Side-chain substitutions in a minibinder against ScpB

The target was the SMC-Scp complex subunit ScpB from Candidatus Niyogibacteria.

Target sequence: MNSLTKRIEAILFIHGEPVALERLVKILGIDITEIRKAAEELDQRLIDTALTLVWKGNDLQLVTRPALSKDVEVLVKEEMSKEISRASSETLAIAAYRGPLTRAEIDYIRGVNSSYTLRNLLIRGLIERKTNPKDARTYIYQVSIDFLKFLGLAKLEELPEYAGFSDKLGQFLSDKPKEK

Starting binder sequence: MEELLEEYDRLDDAIDETYEALRRLGGSDSEETRELRAQLRELFAAQARAAFRIAEREEEERRQ

Modelled complex:
Amino acid sequence: MNSLTKRIEAILFIHGEPVALERLVKILGIDITEIRKAAEELDQRLIDTALTLVWKGNDLQLVTRPALSKDVEVLVKEEMSKEISRASSETLAIAAYRGPLTRAEIDYIRGVNSSYTLRNLLIRGLIERKTNPKDARTYIYQVSIDFLKFLGLAKLEELPEYAGFSDKLGQFLSDKPKEK
Amino acid sequence: MEELLEEYDRLDDAIDETYEALRRLGGSDSEETRELRAQLRELFAAQARAAFRIAEREEEERRQ
């Protein structure tokens, strides 16, 4: 009933971002060979579904199939005009005034886990991510170019009080322990 | 902290309304869209201030 394949699927579904195979090893207590085999089985099982696995090196992510991108885009466009939760607004402000930065840095500033809010902001196109040049296993986040255009900004420094807030956030981050 | 949370809620509502109004007007360049964009930038800055104050209060509480 709770096959390894289903356990992996559940973790990937809830997480919503790429998950390293070694992290799955720690969570599930199963060796990496068995996890890779079960992930390949999951990929086959998904063929006739709306979902597929994307492999990024040793990272896995569960995503919607490209053929459904237009339907997903309609939903995302509707969501962009909806209210932004307080958690998402906090995260967006941090990314605008101090980005690019990692999720761990955002979590430190907010005092809570930001995985859910970052996923929602990515879907809404207000924030973007790229591989961290200092640590390829993590991402850095920043506001999107479309966000700047929407606000009528050529660059983030045009935001009111930009330097003051950026400096304050920088001081706050420098006080945190190096390792989160 | 109650005052900060109430201010945050007001700003969140205002930002949502302003985003919606601007999106319905599209990318047009009019006096109305320019005013909405200016308003949105000020609301965004105010929201950032509130978020940073909340973070400072939470850090102070952790030290106590």
């Amino acid at each position: 009933m709770n096959s390894l394949t289903k356990r992996i699927e559940a973790i990937l579904f809830i997480h919503g971002e790429p998950v390293a195979l070694e992290r799955l090893v720690k969570i599930l207590g199963i060796d990496i060979t068995e996890i890779r085999k079960a992930a390949e089985e999951l990929d086959q099982r998904l063929i006739d579904t709306a979902l597929t696995l994307v492999w990024k090196g040793n990272d896995l992510q569960l995503v919607t199939r490209p053929a459904l991108s237009k339907d997903v885009e309609v939903l995302v466009k509707e969501e962009m005009s909806k209210e932004i939760s307080r958690a998402s607004s906090e995260t967006l402000a941090i990314a605008a005034y101090r980005g690019p930065l990692t999720r761990a840095e955002i979590d430190y500033i907010r005092g809570v886990n930001s995985s859910y809010t970052l996923r929602n902001l990515l879907i809404r196109g207000l924030i973007e991510r790229k591989t961290n040049p200092k640590d390829a296993r993590t991402y850095i986040y920043q506001v999107s170019i479309d966000f700047l255009k929407f606000l009528g900004l050529a660059k983030l420094e045009e935001l009111p009080e930009y330097a003051g807030f950026s400096d304050k956030l920088g001081q706050f981050l420098s006080d945190k322990p190096k390792e989160k | 902290m109650e005052e900060l949370l109430e201010e945050y809620d007001r700003l969140d509502d205002a930002i949502d309304e302003t985003y919606e109004a601007l999106r319905r007007l599209g990318g047009s360049d009019s006096e109305e869209t320019r005013e909405l964009r200016a308003q949105l930038r000020e609301l965004f800055a105010a929201q950032a201030r509130a978020a940073f104050r909340i973070a400072e209060r939470e850090e102070e509480e952790r030290r106590q």

All structures and changes in binding were predicted computationally, and none was confirmed by measurement.

With Tyr8His and Glu58Pro, the binder was predicted to rank alongside the starting design, which remained the best design so far. Tyr8, in the binder's first helix, had lain against target Arg86 and Glu90 and hydrogen-bonded to the Glu90 backbone. In the second helix, Glu58 had grazed target Arg110, while proline made no lasting contact. The binder now docked differently, with His8 against target Pro160 and Glu161, so the tie said little about either residue in the original arrangement.

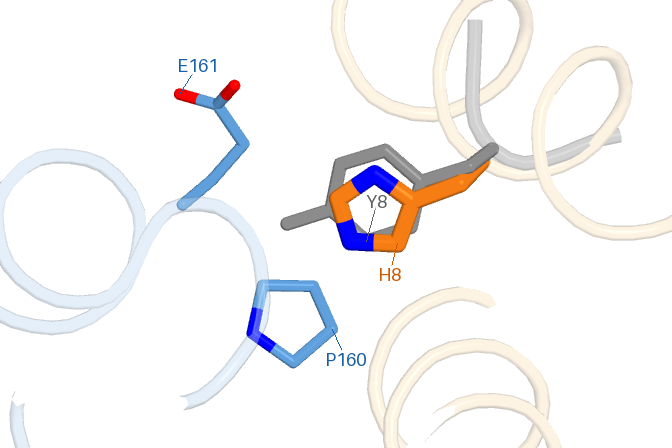
Tyr8His near target Pro160 and Glu161, with the old binder laid onto the new pose (old side chain gray, new orange, target blue). Here and below, any dashes link polar atoms that lie close in one sampled model; a bond that most other predictions lack is treated as absent in the text.

The Ala48Val variant was a weaker predicted binder than the starting design and was dropped. Ala48, in the second helix, had nestled against target Tyr97 and Phe165. The variant could not be placed reliably, perhaps because branched valine needed more room than these rings allowed.

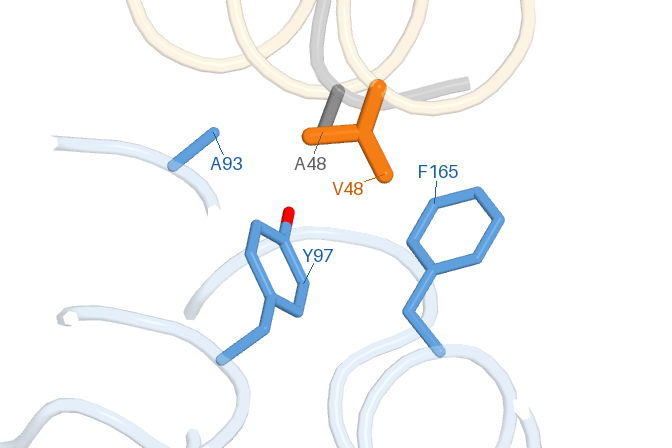
Ala48Val with target Ala93, Tyr97 and Phe165.

Where Glu56Gln was made, predicted affinity slipped, and the glutamate was kept. This second-helix residue had only brushed target Lys168, and the variant's docking was uncertain. Loss of charge attraction was possible, but so marginal a contact did not readily explain the result.

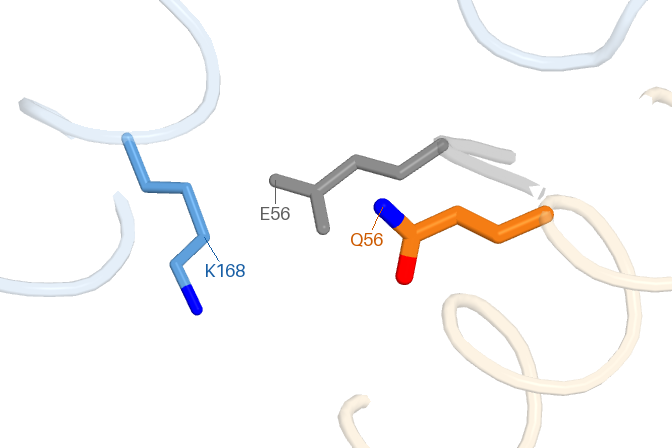
Glu56Gln with target Lys168.

For Arg23Tyr, the prediction was essentially no change in affinity, and the substitution was not retained. Arg23, in the first helix, had rested on target Ser81, whereas tyrosine found no consistent partner. The serine contact evidently mattered little.

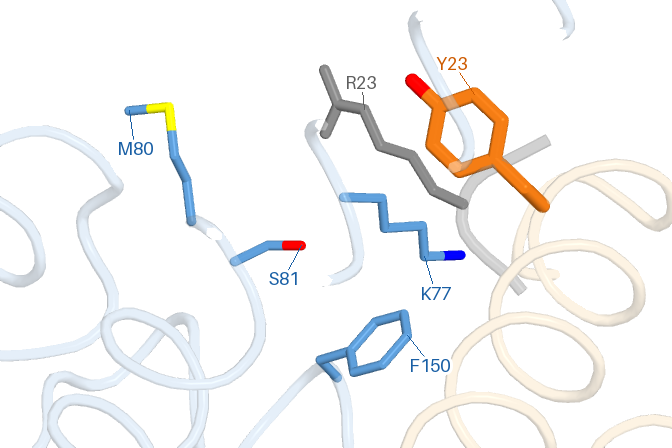
Arg23Tyr with target Lys77, Met80, Ser81 and Phe150.

The Arg41Tyr variant, set against the starting design, was expected to bind more weakly and was discarded. From the second helix, Arg41 had hydrogen-bonded to the backbone of target Leu151 and lain along Leu153 in the adjoining loop. Tyrosine left the binding mode unresolved, probably because a rigid ring could not reproduce arginine's flexible reach to the backbone.

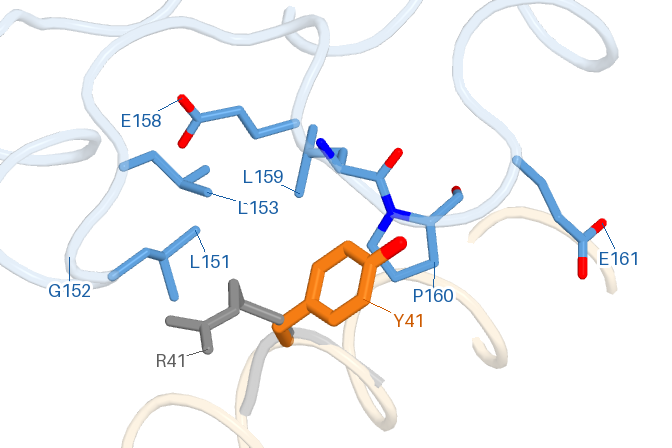
Arg41Tyr laid onto the earlier design's pose, with target Leu151, Leu153 and Glu158 to Glu161.

With Glu59Asp, the binder likely ranked level with the starting design, which stayed in place. Late in the second helix, Glu59 had leaned on target Phe172, which the shorter aspartate scarcely reached. That packing appeared dispensable.

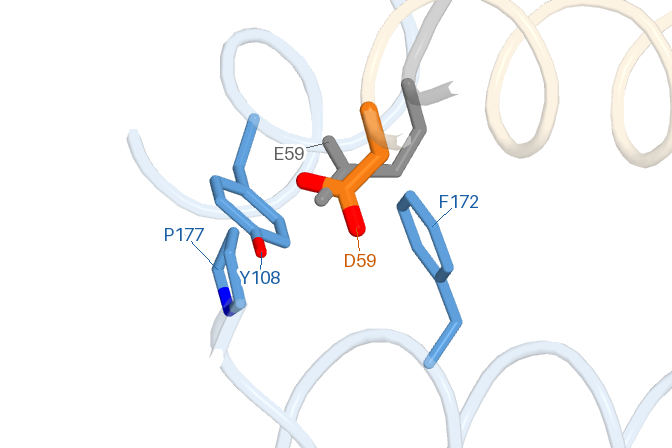
Glu59Asp with target Tyr108, Phe172 and Pro177.

The Tyr19Trp variant was a stronger predicted binder than the starting design and became the best design so far. In the first helix, Tyr19 had packed against target Phe150, while tryptophan also reached Leu126 and Phe147. The larger indole probably covered this hydrophobic patch more fully. Binder Tyr8 also gained a hydrogen bond to target Glu90, and binder Ile15 settled against target Ser89.

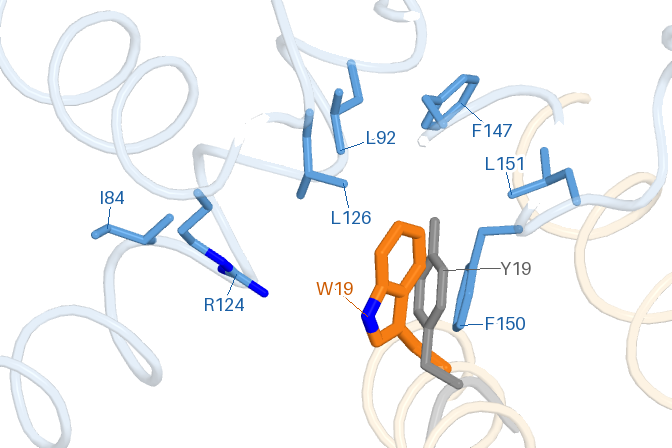
Tyr19Trp with target Leu126, Phe147, Phe150 and neighbouring residues.

Where Phe52Tyr was added, predicted affinity climbed, and the substitution was carried forward. This second-helix ring had contacted target Lys168 and Phe172 in the Trp19 design, and now contacted Lys168 and Leu169, while binder Gln47 came to rest on target Ala93. Tyrosine may have suited a partly polar edge by keeping an aromatic face and adding a hydroxyl, although no new hydrogen bond was seen.

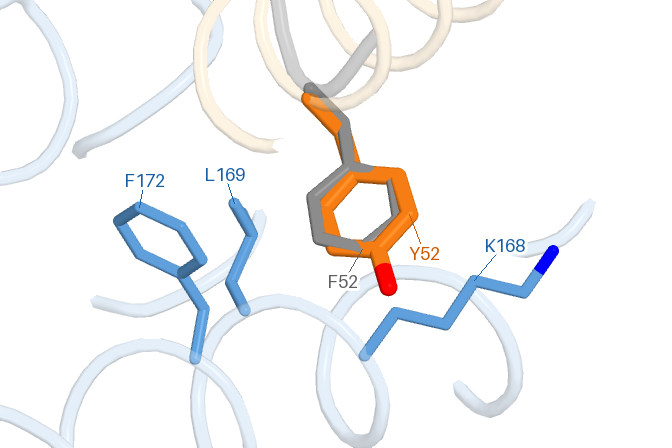
Phe52Tyr with target Lys168, Leu169 and Phe172.

For Gln47Tyr with Arg49His, both in the second helix, the prediction was a loss of affinity, and neither was kept. Gln47 had hydrogen-bonded to target Ser89 and touched Ala93; tyrosine instead bonded to the Arg86 backbone and lay against Ser89 and Glu90. Histidine preserved the contact of Arg49 with target Phe165 but replaced its salt bridge to Glu161 with a hydrogen bond. Binder Ala48 and Tyr52 gained packing, while Asp12 and Ile15 lost hold of target Ser89 and binder Arg41 packed less against target Leu151. The loss could not be assigned to either substitution alone.

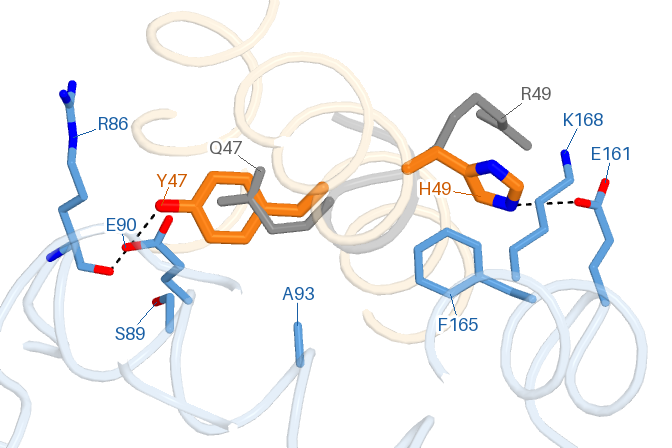
Gln47Tyr and Arg49His with target Arg86, Ser89, Glu90, Ala93, Glu161 and Phe165.

The Tyr52Gln variant, set against the best design so far, was a much weaker binder in the prediction and was rejected. Tyr52 had packed against target Lys168 and Leu169, and without it no dependable complex emerged. Since phenylalanine had also served here, the ring seemed to matter more than polarity.

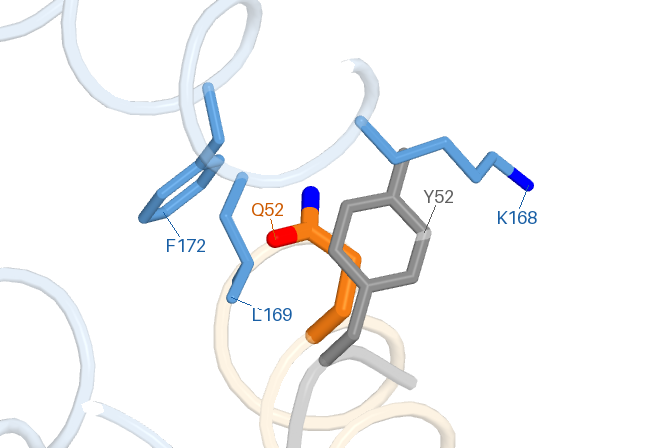
Tyr52Gln with target Lys168, Leu169 and Phe172.

With Trp19Arg, the binder likely ranked far below the best design so far, so tryptophan stayed. In that design the indole lay among target Ile84, Leu126, Phe147 and Phe150. The arginine variant had no convincing placement, presumably because it gave up broad aromatic packing and brought a charge to a nonpolar surface.

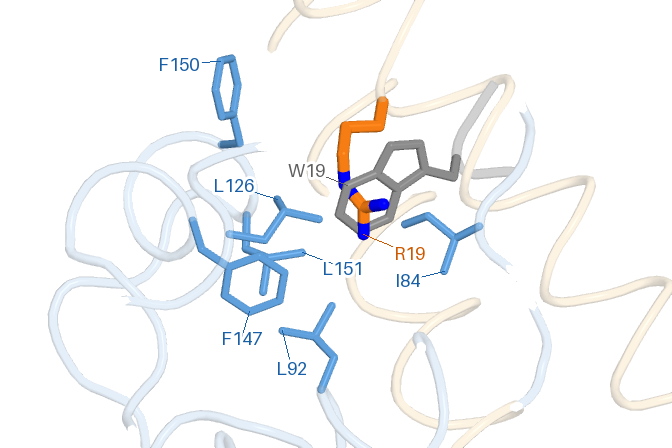
Trp19Arg with target Ile84, Leu126, Phe147, Phe150 and neighbouring residues.

The Asp12Ser variant was a stronger predicted binder than the best design so far and replaced it. Asp12, in the first helix, had touched target Arg86 and hydrogen-bonded to Ser89; serine kept only the Arg86 contact. The contacts did not explain the gain, though a small neutral side chain may have cost less to remove from water.

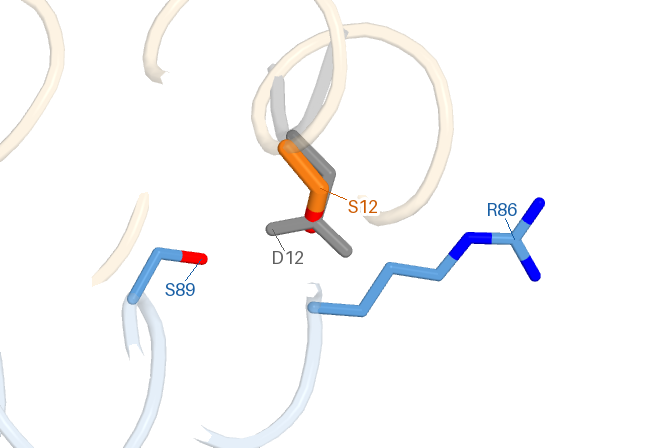
Asp12Ser with target Arg86 and Ser89.

Where Glu58Arg was made, computed affinity rose, and the arginine was retained. Glu58 had only skimmed target Arg110 and Gly111. Arginine lay on Gly111 and hydrogen-bonded to the backbone of target Tyr108 and Ile109, near the end of a helix, where exposed carbonyls commonly welcome a positive donor. These bonds apparently outweighed the loss of the salt bridge between binder Arg49 and target Glu161.

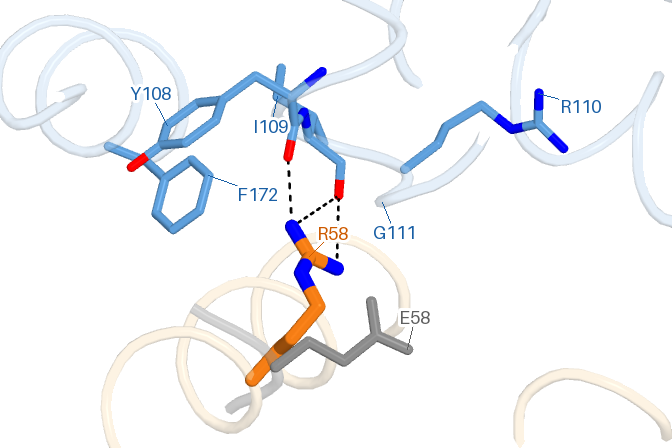
Glu58Arg with target Tyr108 to Gly111 and Phe172.

For Arg23Glu, affinity was predicted to be about unchanged, and the substitution was left out. Arg23 had made glancing contact with target Ser81 and Phe150, while glutamate packed against Phe150. Binder Arg49 regained its salt bridge, and binder Asp16 no longer sat close to the like-charged target Glu83, without evident benefit. Position 23 had now tolerated positive, negative and aromatic side chains.

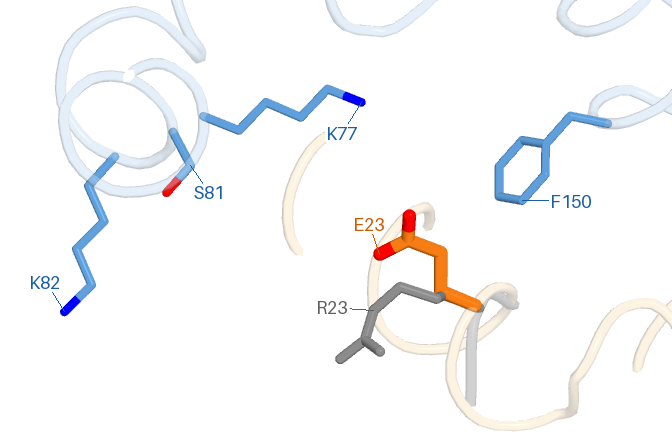
Arg23Glu with target Lys77, Ser81, Lys82 and Phe150.

The variant combining Tyr8Arg and Gln47Met, set against the best design so far, was expected to bind more strongly, and both were carried forward. Arg8 exchanged tyrosine's packing and hydrogen bonds at target Arg86 and Glu90 for a salt bridge with Glu90. Met47 gave up glutamine's hydrogen bond to target Ser89 and stretched across Ser89, Glu90 and Ala93. Binder Arg37 also gained a hydrogen bond to the target's Lys149 backbone and contact with Gly152. Charge pairing and flexible nonpolar packing were both plausible contributors, but neither was tested alone.

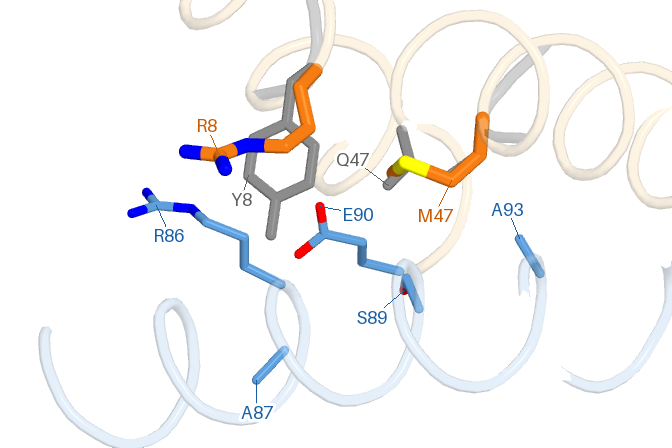
Gln47Met and Tyr8Arg with target Arg86, Ala87, Ser89, Glu90 and Ala93.

With Arg24Pro and Glu56Arg, the binder likely ranked alongside the best design so far, and the pair was not adopted. Position 24, in the first helix, made no persistent target contact with either side chain, and position 56 just grazed target Phe172 in both designs. Binder Arg63 gained a hydrogen bond to the target's Asp175 backbone. This tolerance of charge reversal cast doubt on a simple electrostatic explanation for the earlier Glu56Gln result.

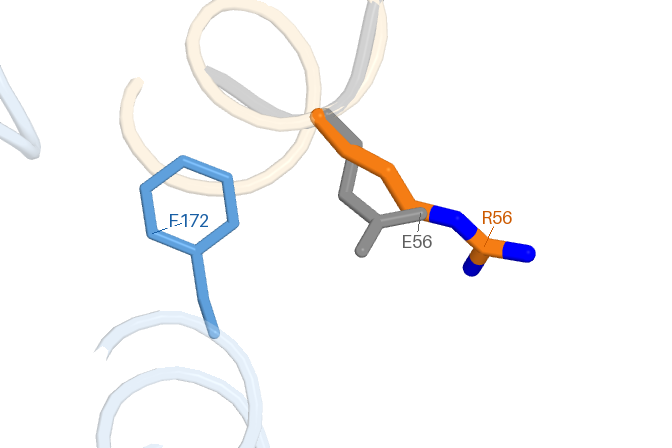
Glu56Arg with target Phe172.

The best design overall carried Tyr8Arg, Asp12Ser, Tyr19Trp, Gln47Met, Phe52Tyr and Glu58Arg. It was predicted to bind far better than the starting design, with a confidently modelled interface.

Final binder sequence: MEELLEERDRLSDAIDETWEALRRLGGSDSEETRELRAQLRELFAAMARAAYRIAERREEERRQ

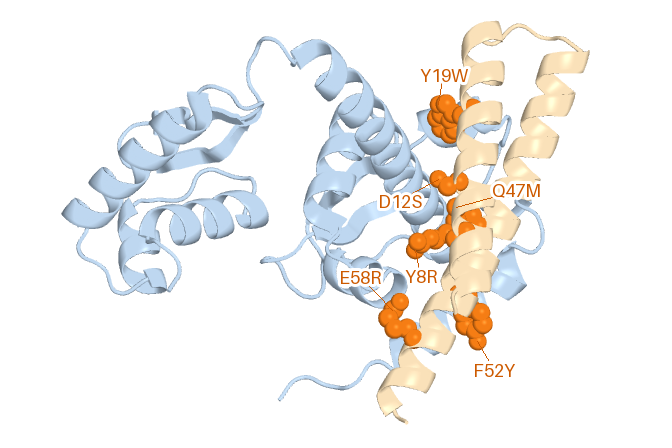
The final complex, with the target pale blue, the binder pale orange and the substituted side chains as orange spheres.

Against this target, the predictions favored aromatic residues at two binder positions: tryptophan at 19, over target Leu126, Phe147 and Phe150, and tyrosine at 52, against target Lys168 and Leu169. Binder Leu22, Leu40 and Phe44, never varied, supplied further hydrophobic packing around target Phe147, Phe150 and Leu151. Small side chains were preferred at binder positions 48 (alanine, beside target Tyr97) and 12 (serine, beside target Arg86). Arginine was favored at 41 and 58, where it reached the target backbone, as the unvaried Arg37 also did. Binder Arg8 and Met47, both meeting target Glu90, were supported only as a pair.

The predictions most strongly disfavored replacing the rings at 19 and 52 with the charged or polar residues tried. They also argued against valine at 48, tyrosine at 41, Tyr47 combined with His49 and, for unclear reasons, glutamine at 56. Substitutions at the peripheral binder positions 23, 24 and 59 offered no predicted advantage.